Scientist: The target is a DUF2282 domain-containing protein from Gammaproteobacteria: MNLIKTAAAATLLIVSAGSFAAKPTSIVFKGNSETADGTPFAEYTVKCSNGKQMPLTAWDKRRKWCVGEASAENCEKKQIKAAKEACDAA

The starting design is an antibody Fv: VH: QVQLVQSGAEVKKPGASVKVSCKASGYIFTDYYMHWVRQAPGQGLEWMGYIDLDDGETNYHQNFKDRVTMTRDTSISTAYMELSRLRSDDTAVYYCARGIDYPSKKFVFAPWGQGTTVTVSS VL: DIVMSQSPSSLSASVGDRVTITCKSSQSLYDEDDEADDLAWYQQKPGKSPKLLIYWASILQSGVPDRFSGSGSGTDFTLTISSLQPEDFATYYCQQTYDGATFGQGTKLEIK

Folding the sequences together gives this model.
């Protein structure tokens, strides 16, 4: 009974808290790098409104943006979308 | 250090042409767009156009389309802007400016060159 | 072209003041694909080239002090300096980055 009420309240609070998710405030280029097999990528850090810093990785001449350090997963075509996702996970 | 260094000041007569150079260093030249922006004395900033430094394709603002040519030499990491049939109202400081990181931010400019003063007088 | 209008044209302020500068575009700068507003802010000191402060309306450029912030959406945008420093006296330009590039006419910020 309490778990169901808590889960329902948490679900409603999650919807309300979604309007308060951390947002990107800056996107900082850190440097160019390569994978072991020579594939180039670029490293960035997203600063979020909650004070957290989250890694981004750019591939294919910055046409593909992935959340994470040296990551090719959870990717977007647009830098700003990947930055928003990184800060949502913060 | 990312840097854009432009050629020196020019004095021209009406009807002449001017070619301004912009040498880039500290980054992969062909990964970016190069823009040209001018500023007449005491006035604001006026965008003239860009060149895609990778394939050489250009996009000129309509006001300059018939008179401006933008080129690059990738072997020396240098972009050029040539303005022909100069008029006295072309007197301005001409800046090169890099489009920042990738195609969707190509109209966000960092860094800028130091500027090249072009004076057109009879 | 998208017309950009800044207000005020000039303003005088003291070190430590909170300063706001507004910018209005003739059409929405919101890009549905990016889910972001295509608006940038630049600082220009006399005899120097412009320096990028903010892009996508609110994203702070690397190396820019966090006393600078941007806000707004659609057609109405604001640059805020939370505590003015001596080095902040300059002319400020907004720029639409949505379709080509068009700059506002500038706002000159002078020491009082």
């Amino acid at each position: 009974m309490n778990l169901i009420k808590t889960a329902a309240a948490a679900t409603l609070l999650i919807v309300s808290a979604g309007s308060f998710a951390a947002k990107p405030t800056s996107i900082v280029f850190k440097g160019n790098s390569e994978t072991a097999d020579g594939t180039p990528f670029a490293e960035y850090t997203v600063k979020c409104s909650n004070g957290k810093q989250m890694p981004l990785t750019a591939w294919d001449k910055r046409r593909k943006w992935c959340v994470g350090e040296a990551s090719a997963e959870n990717c977007e075509k647009k830098q700003i979308k990947a930055a928003k996702e990184a800060c949502d996970a913060a | 250090q990312v840097q854009l260094v432009q050629s020196g000041a020019e004095v021209k007569k009406p009807g002449a042409s001017v070619k301004v150079s912009c040498k880039a260093s500290g980054y992969i030249f062909t990964d970016y767009y190069m823009h040209w922006v001018r500023q007449a004395p005491g006035q604001g900033l006026e965008w003239m156009g860009y060149i895609d430094l990778d394939d050489g394709e250009t996009n000129y603002h309509q006001n300059f389309k018939d008179r401006v040519t933008m080129t690059r030499d990738t072997s020396i990491s240098t972009a050029y802007m040539e303005l022909s049939r100069l008029r006295s109202d072309d007197t301005a400081v001409y800046y090169c400016a890099r489009g920042i990181d990738y195609p969707s931010k190509k109209f966000v400019f960092a860094p800028w060159g130091q500027g090249t003063t072009v004076t057109v007088s009879s | 072209d998208i017309v950009m209008s800044q207000s005020p044209s000039s303003l005088s302020a003291s070190v430590g003041d909170r300063v706001t500068i507004t910018c209005k575009s003739s059409q929405s700068l919101y890009d549905e694909d990016d889910e972001a507003d295509d608006l940038a802010w630049y600082q220009q000191k006399p005899g120097k080239s412009p320096k990028l402060l903010i892009y996508w309306a609110s994203i702070l450029q690397s190396g820019v002090p966090d006393r600078f912030s941007g806000s707004g959406s659609g057609t109405d945008f604001t640059l805020t300096i939370s505590s003015l420093q001596p080095e902040d006296f300059a002319t400020y330009y907004c720029q639409q980055t949505y379709d080509g590039a068009t700059f506002g006419q500038g706002t000159k910020l002078e020491i009082k």

How does it sit on the target?

Colleague: All structures and binding effects here are computed by a model, not measured. Numbering is sequential along each chain, and antibody residues are marked heavy or light.

Heavy D31, heavy D54 and light D34 form salt bridges with target R62, K61 and K78, respectively. In CDR-H3, heavy D101 hydrogen-bonds to target Y44, and heavy K105 to target Q79. In CDR-L2, light W56 rests against target Q79 and I80, while light I59 lies against target P24 through I27 and I80.

Scientist: Consider heavy D54→R, at the CDR-H2 partner of target K61. Does it raise, lower or preserve binding?

Colleague: It roughly preserves predicted binding, and the start remains our template, the design each variant builds on. The arginine sits near target R63, a like charge. Since reversing the charge is tolerated, the original bridge probably contributes little.

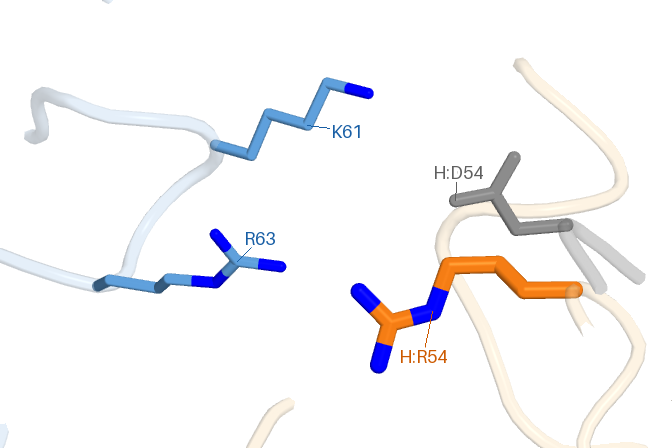
Heavy D54→R near target K61 and R63, with the old side chain gray, the new one orange and target residues blue. Each close-up shows one of several predicted models, with close polar atoms joined by dashes; the text counts only contacts that most of the models share.

Scientist: Summarise the consequence of heavy D31→W, in CDR-H1, where the aspartate pairs with target R62.

Colleague: Reduced binding is predicted. The tryptophan cannot be placed reliably, but a bulky neutral ring is probably a poor substitute for an acid beside arginine.

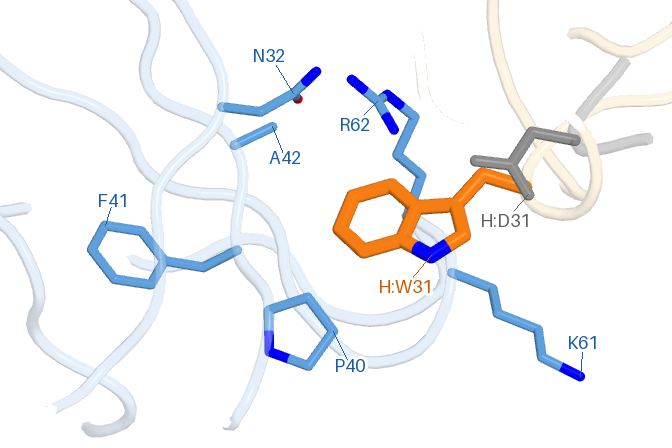
Heavy D31→W with target N32, K61, R62 and nearby residues.

Scientist: Light I59 touches target P24 through I27 and I80. Would light I59→D bind more weakly than the template, or more strongly?

Colleague: More weakly, the model predicts. The new contacts are uncertain, though a charge would likely be costly to bury against proline and isoleucines.

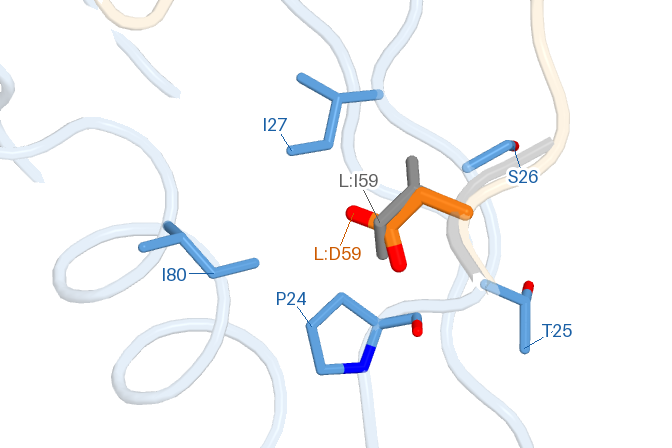
Light I59→D, laid onto the template's pose, with target P24 through I27 and I80.

Scientist: Take light D34→V with light I59→S, changing the partner of target K78 and that same isoleucine. Does binding rise, fall or hold?

Colleague: It falls in the prediction, with no dependable placement for either residue. Valine cannot form a salt bridge and serine offers little nonpolar surface, so either could be responsible.

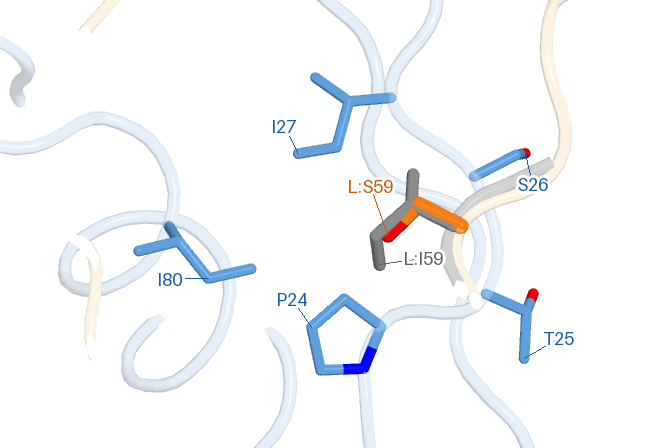
Light I59→S, laid onto the template's pose, with target P24 through I27 and I80.

Scientist: What is the consequence of heavy D101→G with light D34→G? These aspartates contact target Y44 and K78, respectively.

Colleague: Lower predicted binding, so the template stays. The geometry is unresolved. Glycines remove both carboxylates and may loosen the loops, but their effects cannot be separated.

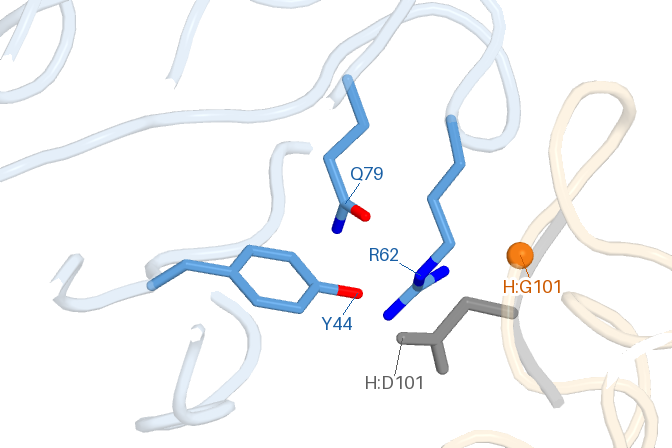
Heavy D101→G with target Y44, R62 and Q79.

Scientist: In CDR-L2, light S58 grazes target T25, and light L60 shares a backbone hydrogen bond with it. Would light S58→D with light L60→Y bind more weakly or more strongly?

Colleague: Much more strongly, by prediction, and this becomes the template. Light D58 forms a salt bridge with target K23. Light Y60 keeps the backbone bond, lies against target T25 and adds a backbone hydrogen bond to target S26. Both charge pairing and broader packing plausibly help.

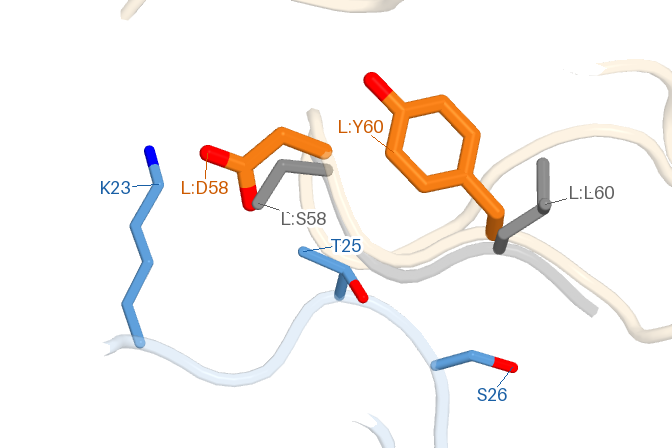
Light L60→Y and light S58→D with target K23, T25 and S26.

Scientist: Consider light I59→V, where the isoleucine still meets target P24 through I27 and I80. Does it raise, lower or preserve binding?

Colleague: It lowers predicted binding sharply. No reliable pose emerges, but valine is just one carbon smaller, which suggests that this patch needs filling as well as nonpolar chemistry.

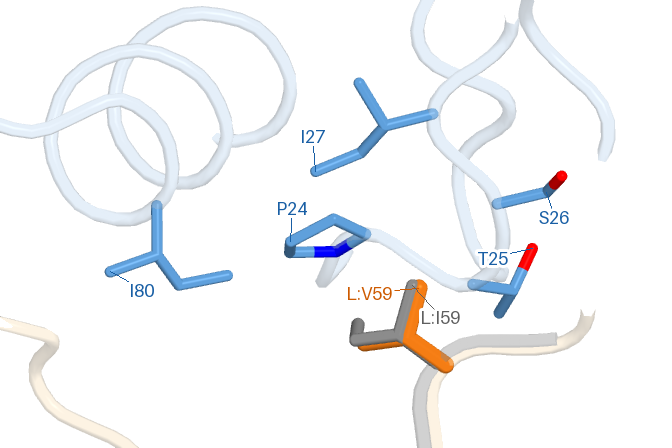
Light I59→V, laid onto the template's pose, with target P24 through I27 and I80.

Scientist: Summarise light D34→N with light S62→F. In this template, the aspartate only brushes target K78 and I80, and the serine target S26 and V28.

Colleague: Greatly reduced binding is expected. Those faint contacts don't explain it, and the new ones are uncertain. Lost charge or added bulk could each matter.

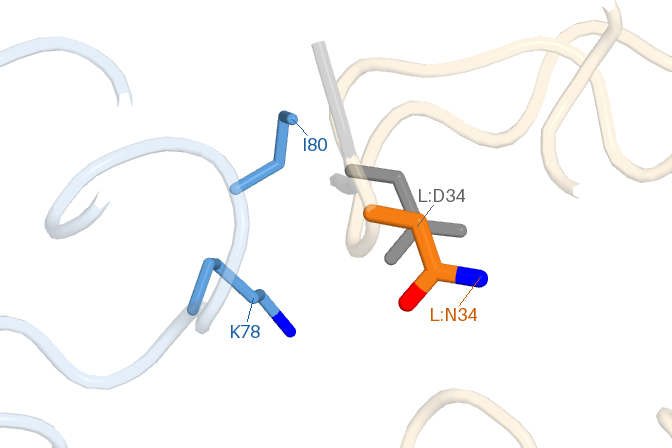
Light D34→N with target K78 and I80.

Scientist: Heavy D101 now hydrogen-bonds to target Y44 and Q79 and pairs with target R62, against which heavy P103 rests. Would heavy D101→Q with heavy P103→Y be weaker or stronger?

Colleague: Far weaker, the model says, without settling where either residue sits. Glutamine gives up the charge, and tyrosine replaces a compact, rigid residue, so either might disturb how CDR-H3 meets target R62.

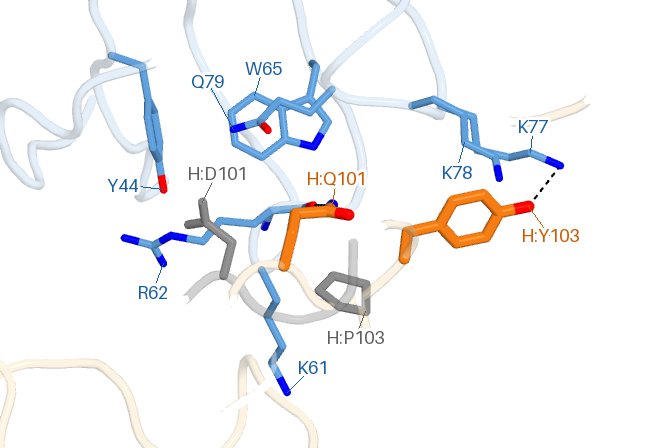
Heavy D101→Q and heavy P103→Y with target residues including Y44, R62 and Q79.

Scientist: Light E35 has a backbone hydrogen bond to target K84, and light Y55, in the framework, skims target I27. With light E35→R and light Y55→I, does binding rise, fall or hold?

Colleague: Predicted binding falls steeply, and the pose is unclear. Arginine may be repelled by target K81 and K84, or the tyrosine may be needed to support CDR-L2.

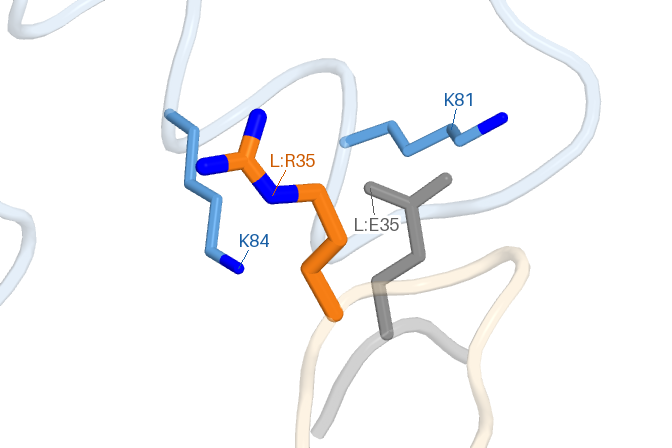
Light E35→R with target K81 and K84.

Scientist: What follows from light I59→Y, at the contact with target P24 through I27 and I80?

Colleague: Much lower computed binding, with no trustworthy placement of the ring. Aspartate, valine and tyrosine each fall short as single changes, so isoleucine's particular size and shape seem to matter.

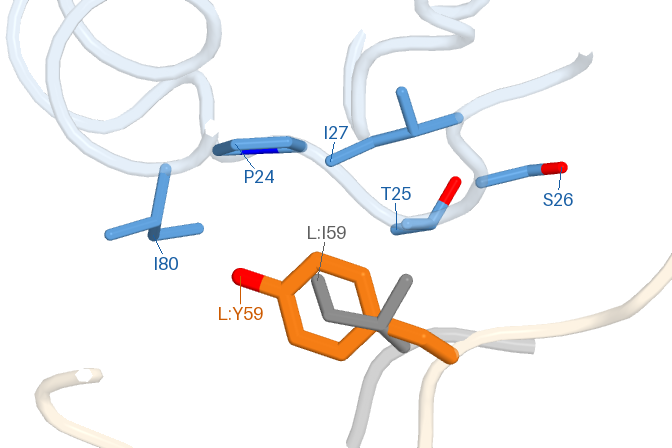
Light I59→Y with target P24 through I27 and I80.

Scientist: Light D33, in CDR-L1, only just reaches target K78. Would light D33→Q bind more weakly or more strongly?

Colleague: Much more weakly in the model, even though glutamine packs against target K78. The contacts don't account for that. Perhaps the aspartate attracts nearby lysines without needing close contact.

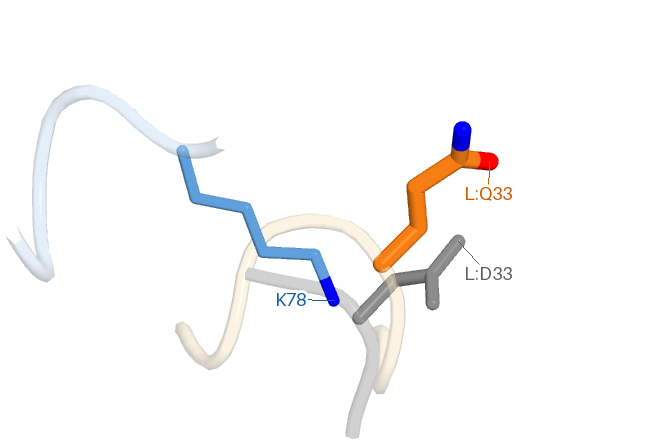
Light D33→Q with target K78.

Scientist: Consider heavy S104→D, where the CDR-H3 serine grazes target Q79. Does it raise, lower or preserve binding?

Colleague: It raises predicted binding and joins the template. The aspartate forms a salt bridge with target K78, hydrogen-bonds to target W65 and the Q79 backbone, and packs against target K78 and Q79. A carboxylate seems well suited to this cluster of hydrogen-bond donors and positive charge.

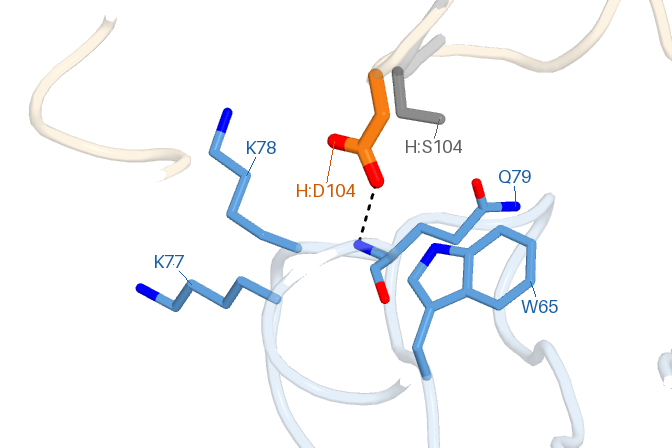
Heavy S104→D with target W65, K77, K78 and Q79.

Scientist: Summarise heavy K105→T, where the lysine hydrogen-bonds to target Q79.

Colleague: Enhanced binding is predicted, and the change is carried forward. Threonine hardly contacts target Q79, but elsewhere light E35 gains a salt bridge with target K81. Removing a positive charge near a lysine-rich surface may outweigh the lost hydrogen bond.

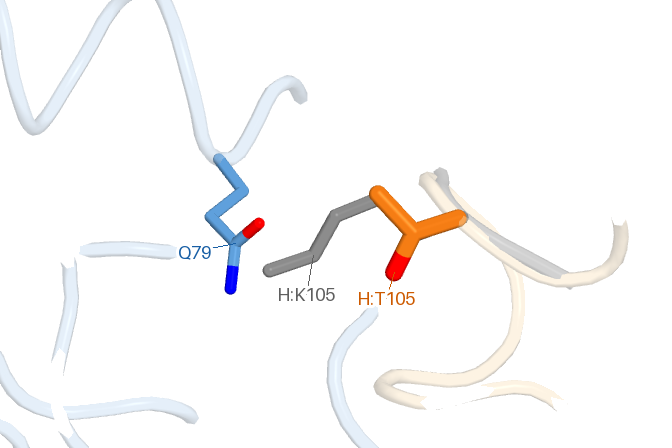
Heavy K105→T with target Q79.

Scientist: Heavy P103 rests on target R62, while light Y60 packs against target T25 and bonds to its backbone. Would heavy P103→R with light Y60→T be weaker or stronger?

Colleague: Far weaker, by prediction. The arginine lies against target R63, a like charge, and threonine keeps the backbone bond but loses the packing. Heavy I28 and D101 also lose their packing on target N32 and Y44, and light E35 its bridge to target K81. Either change might shift the wider interface.

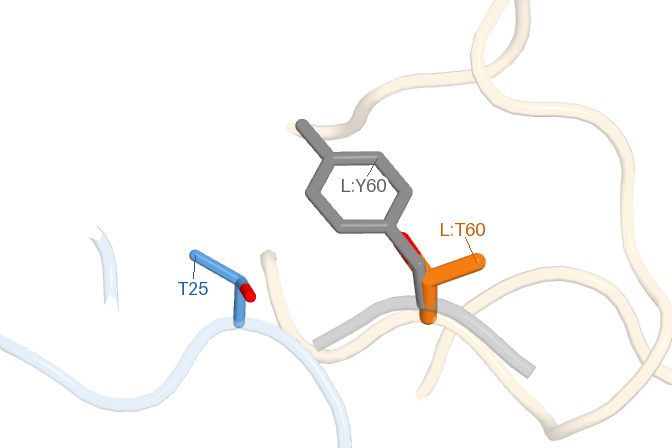
Light Y60→T with target T25.

Scientist: Take heavy D104→S with heavy T105→G. The aspartate lies against target K78 and Q79, bonding to the latter's backbone, and the threonine brushes target Q79. Does binding rise, fall or hold?

Colleague: Computed binding falls a long way. Serine only skims target K77 through Q79, and glycine makes no lasting contact. Heavy Y32 and D101 gain packing on target R62 and W65, apparently too little to compensate. Losing the aspartate probably hurts, given its earlier benefit alone, though glycine may contribute.

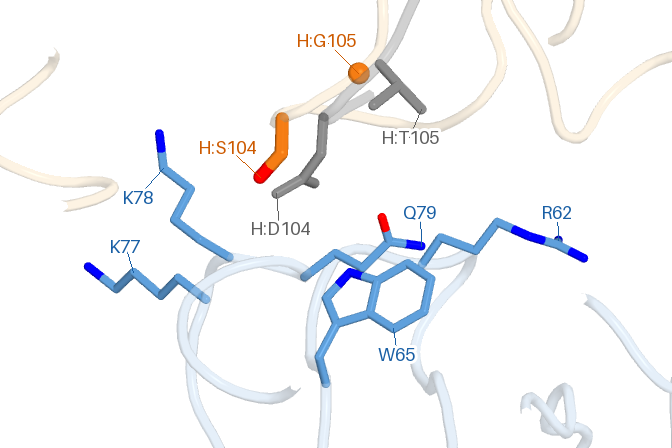
Heavy D104→S and heavy T105→G with target R62, W65 and K77 through Q79.

Scientist: What is the consequence of heavy Y102→G with light D34→E? The tyrosine hydrogen-bonds to target R63, and the aspartate now pairs with target K78 and touches target I80.

Colleague: Improved predicted binding, so both changes are kept. Light E34 has no salt bridge, but packs against target K78 and I80 and makes a backbone hydrogen bond to target K84. Heavy G102 just grazes target R62. Heavy Y32 gains packing on target R62, heavy D104 regains its bridge to target K78, and heavy D101 trades its bridge to target R62 for packing on target Q79. Less bulk may let CDR-H3 settle, or glutamate's reach may help, but neither is tested alone.

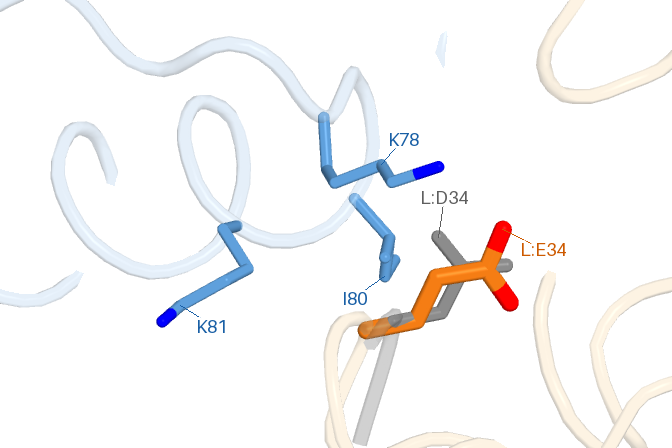
Light D34→E with target K78, I80 and K81.

Scientist: Which design is best overall?

Colleague: That one, which is predicted to bind far better than the start. It carries heavy Y102→G, S104→D and K105→T, with light D34→E, S58→D and L60→Y.

Its sequences are: VH: QVQLVQSGAEVKKPGASVKVSCKASGYIFTDYYMHWVRQAPGQGLEWMGYIDLDDGETNYHQNFKDRVTMTRDTSISTAYMELSRLRSDDTAVYYCARGIDGPDTKFVFAPWGQGTTVTVSS VL: DIVMSQSPSSLSASVGDRVTITCKSSQSLYDEDEEADDLAWYQQKPGKSPKLLIYWADIYQSGVPDRFSGSGSGTDFTLTISSLQPEDFATYYCQQTYDGATFGQGTKLEIK

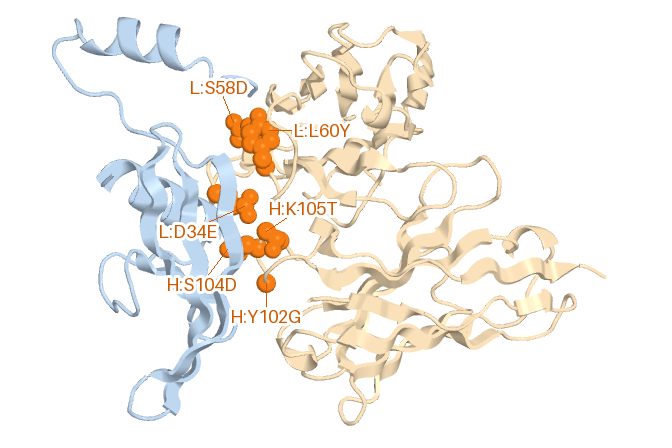
The final complex, with the target pale blue, the binder pale orange and side chains that differ from the start as orange spheres.

Scientist: What does this target want from a binder?

Colleague: The predictions favor acidic loops facing its lysines and arginines, beside a closely fitted nonpolar contact. Single changes support isoleucine at light 59, against target P24 through I27 and I80, and aspartates at heavy 31, heavy 104 and light 33, near target R62 and K78. They also favor threonine over lysine at heavy 105.

Paired changes give less direct support for acids at heavy 101 and light 34, 35 and 58, tyrosine at light 60, glycine at heavy 102 and proline at heavy 103. Light W56 packs against target Q79 and I80 in both the starting and final designs, but is never varied.

The predictions argue against resizing light I59 or making it polar, stripping acids from CDR-L1 or CDR-H3 and, more tentatively, putting arginine at light 35 or heavy 103. The preference for acid depends on position, however, since heavy 54 tolerates a reversed charge.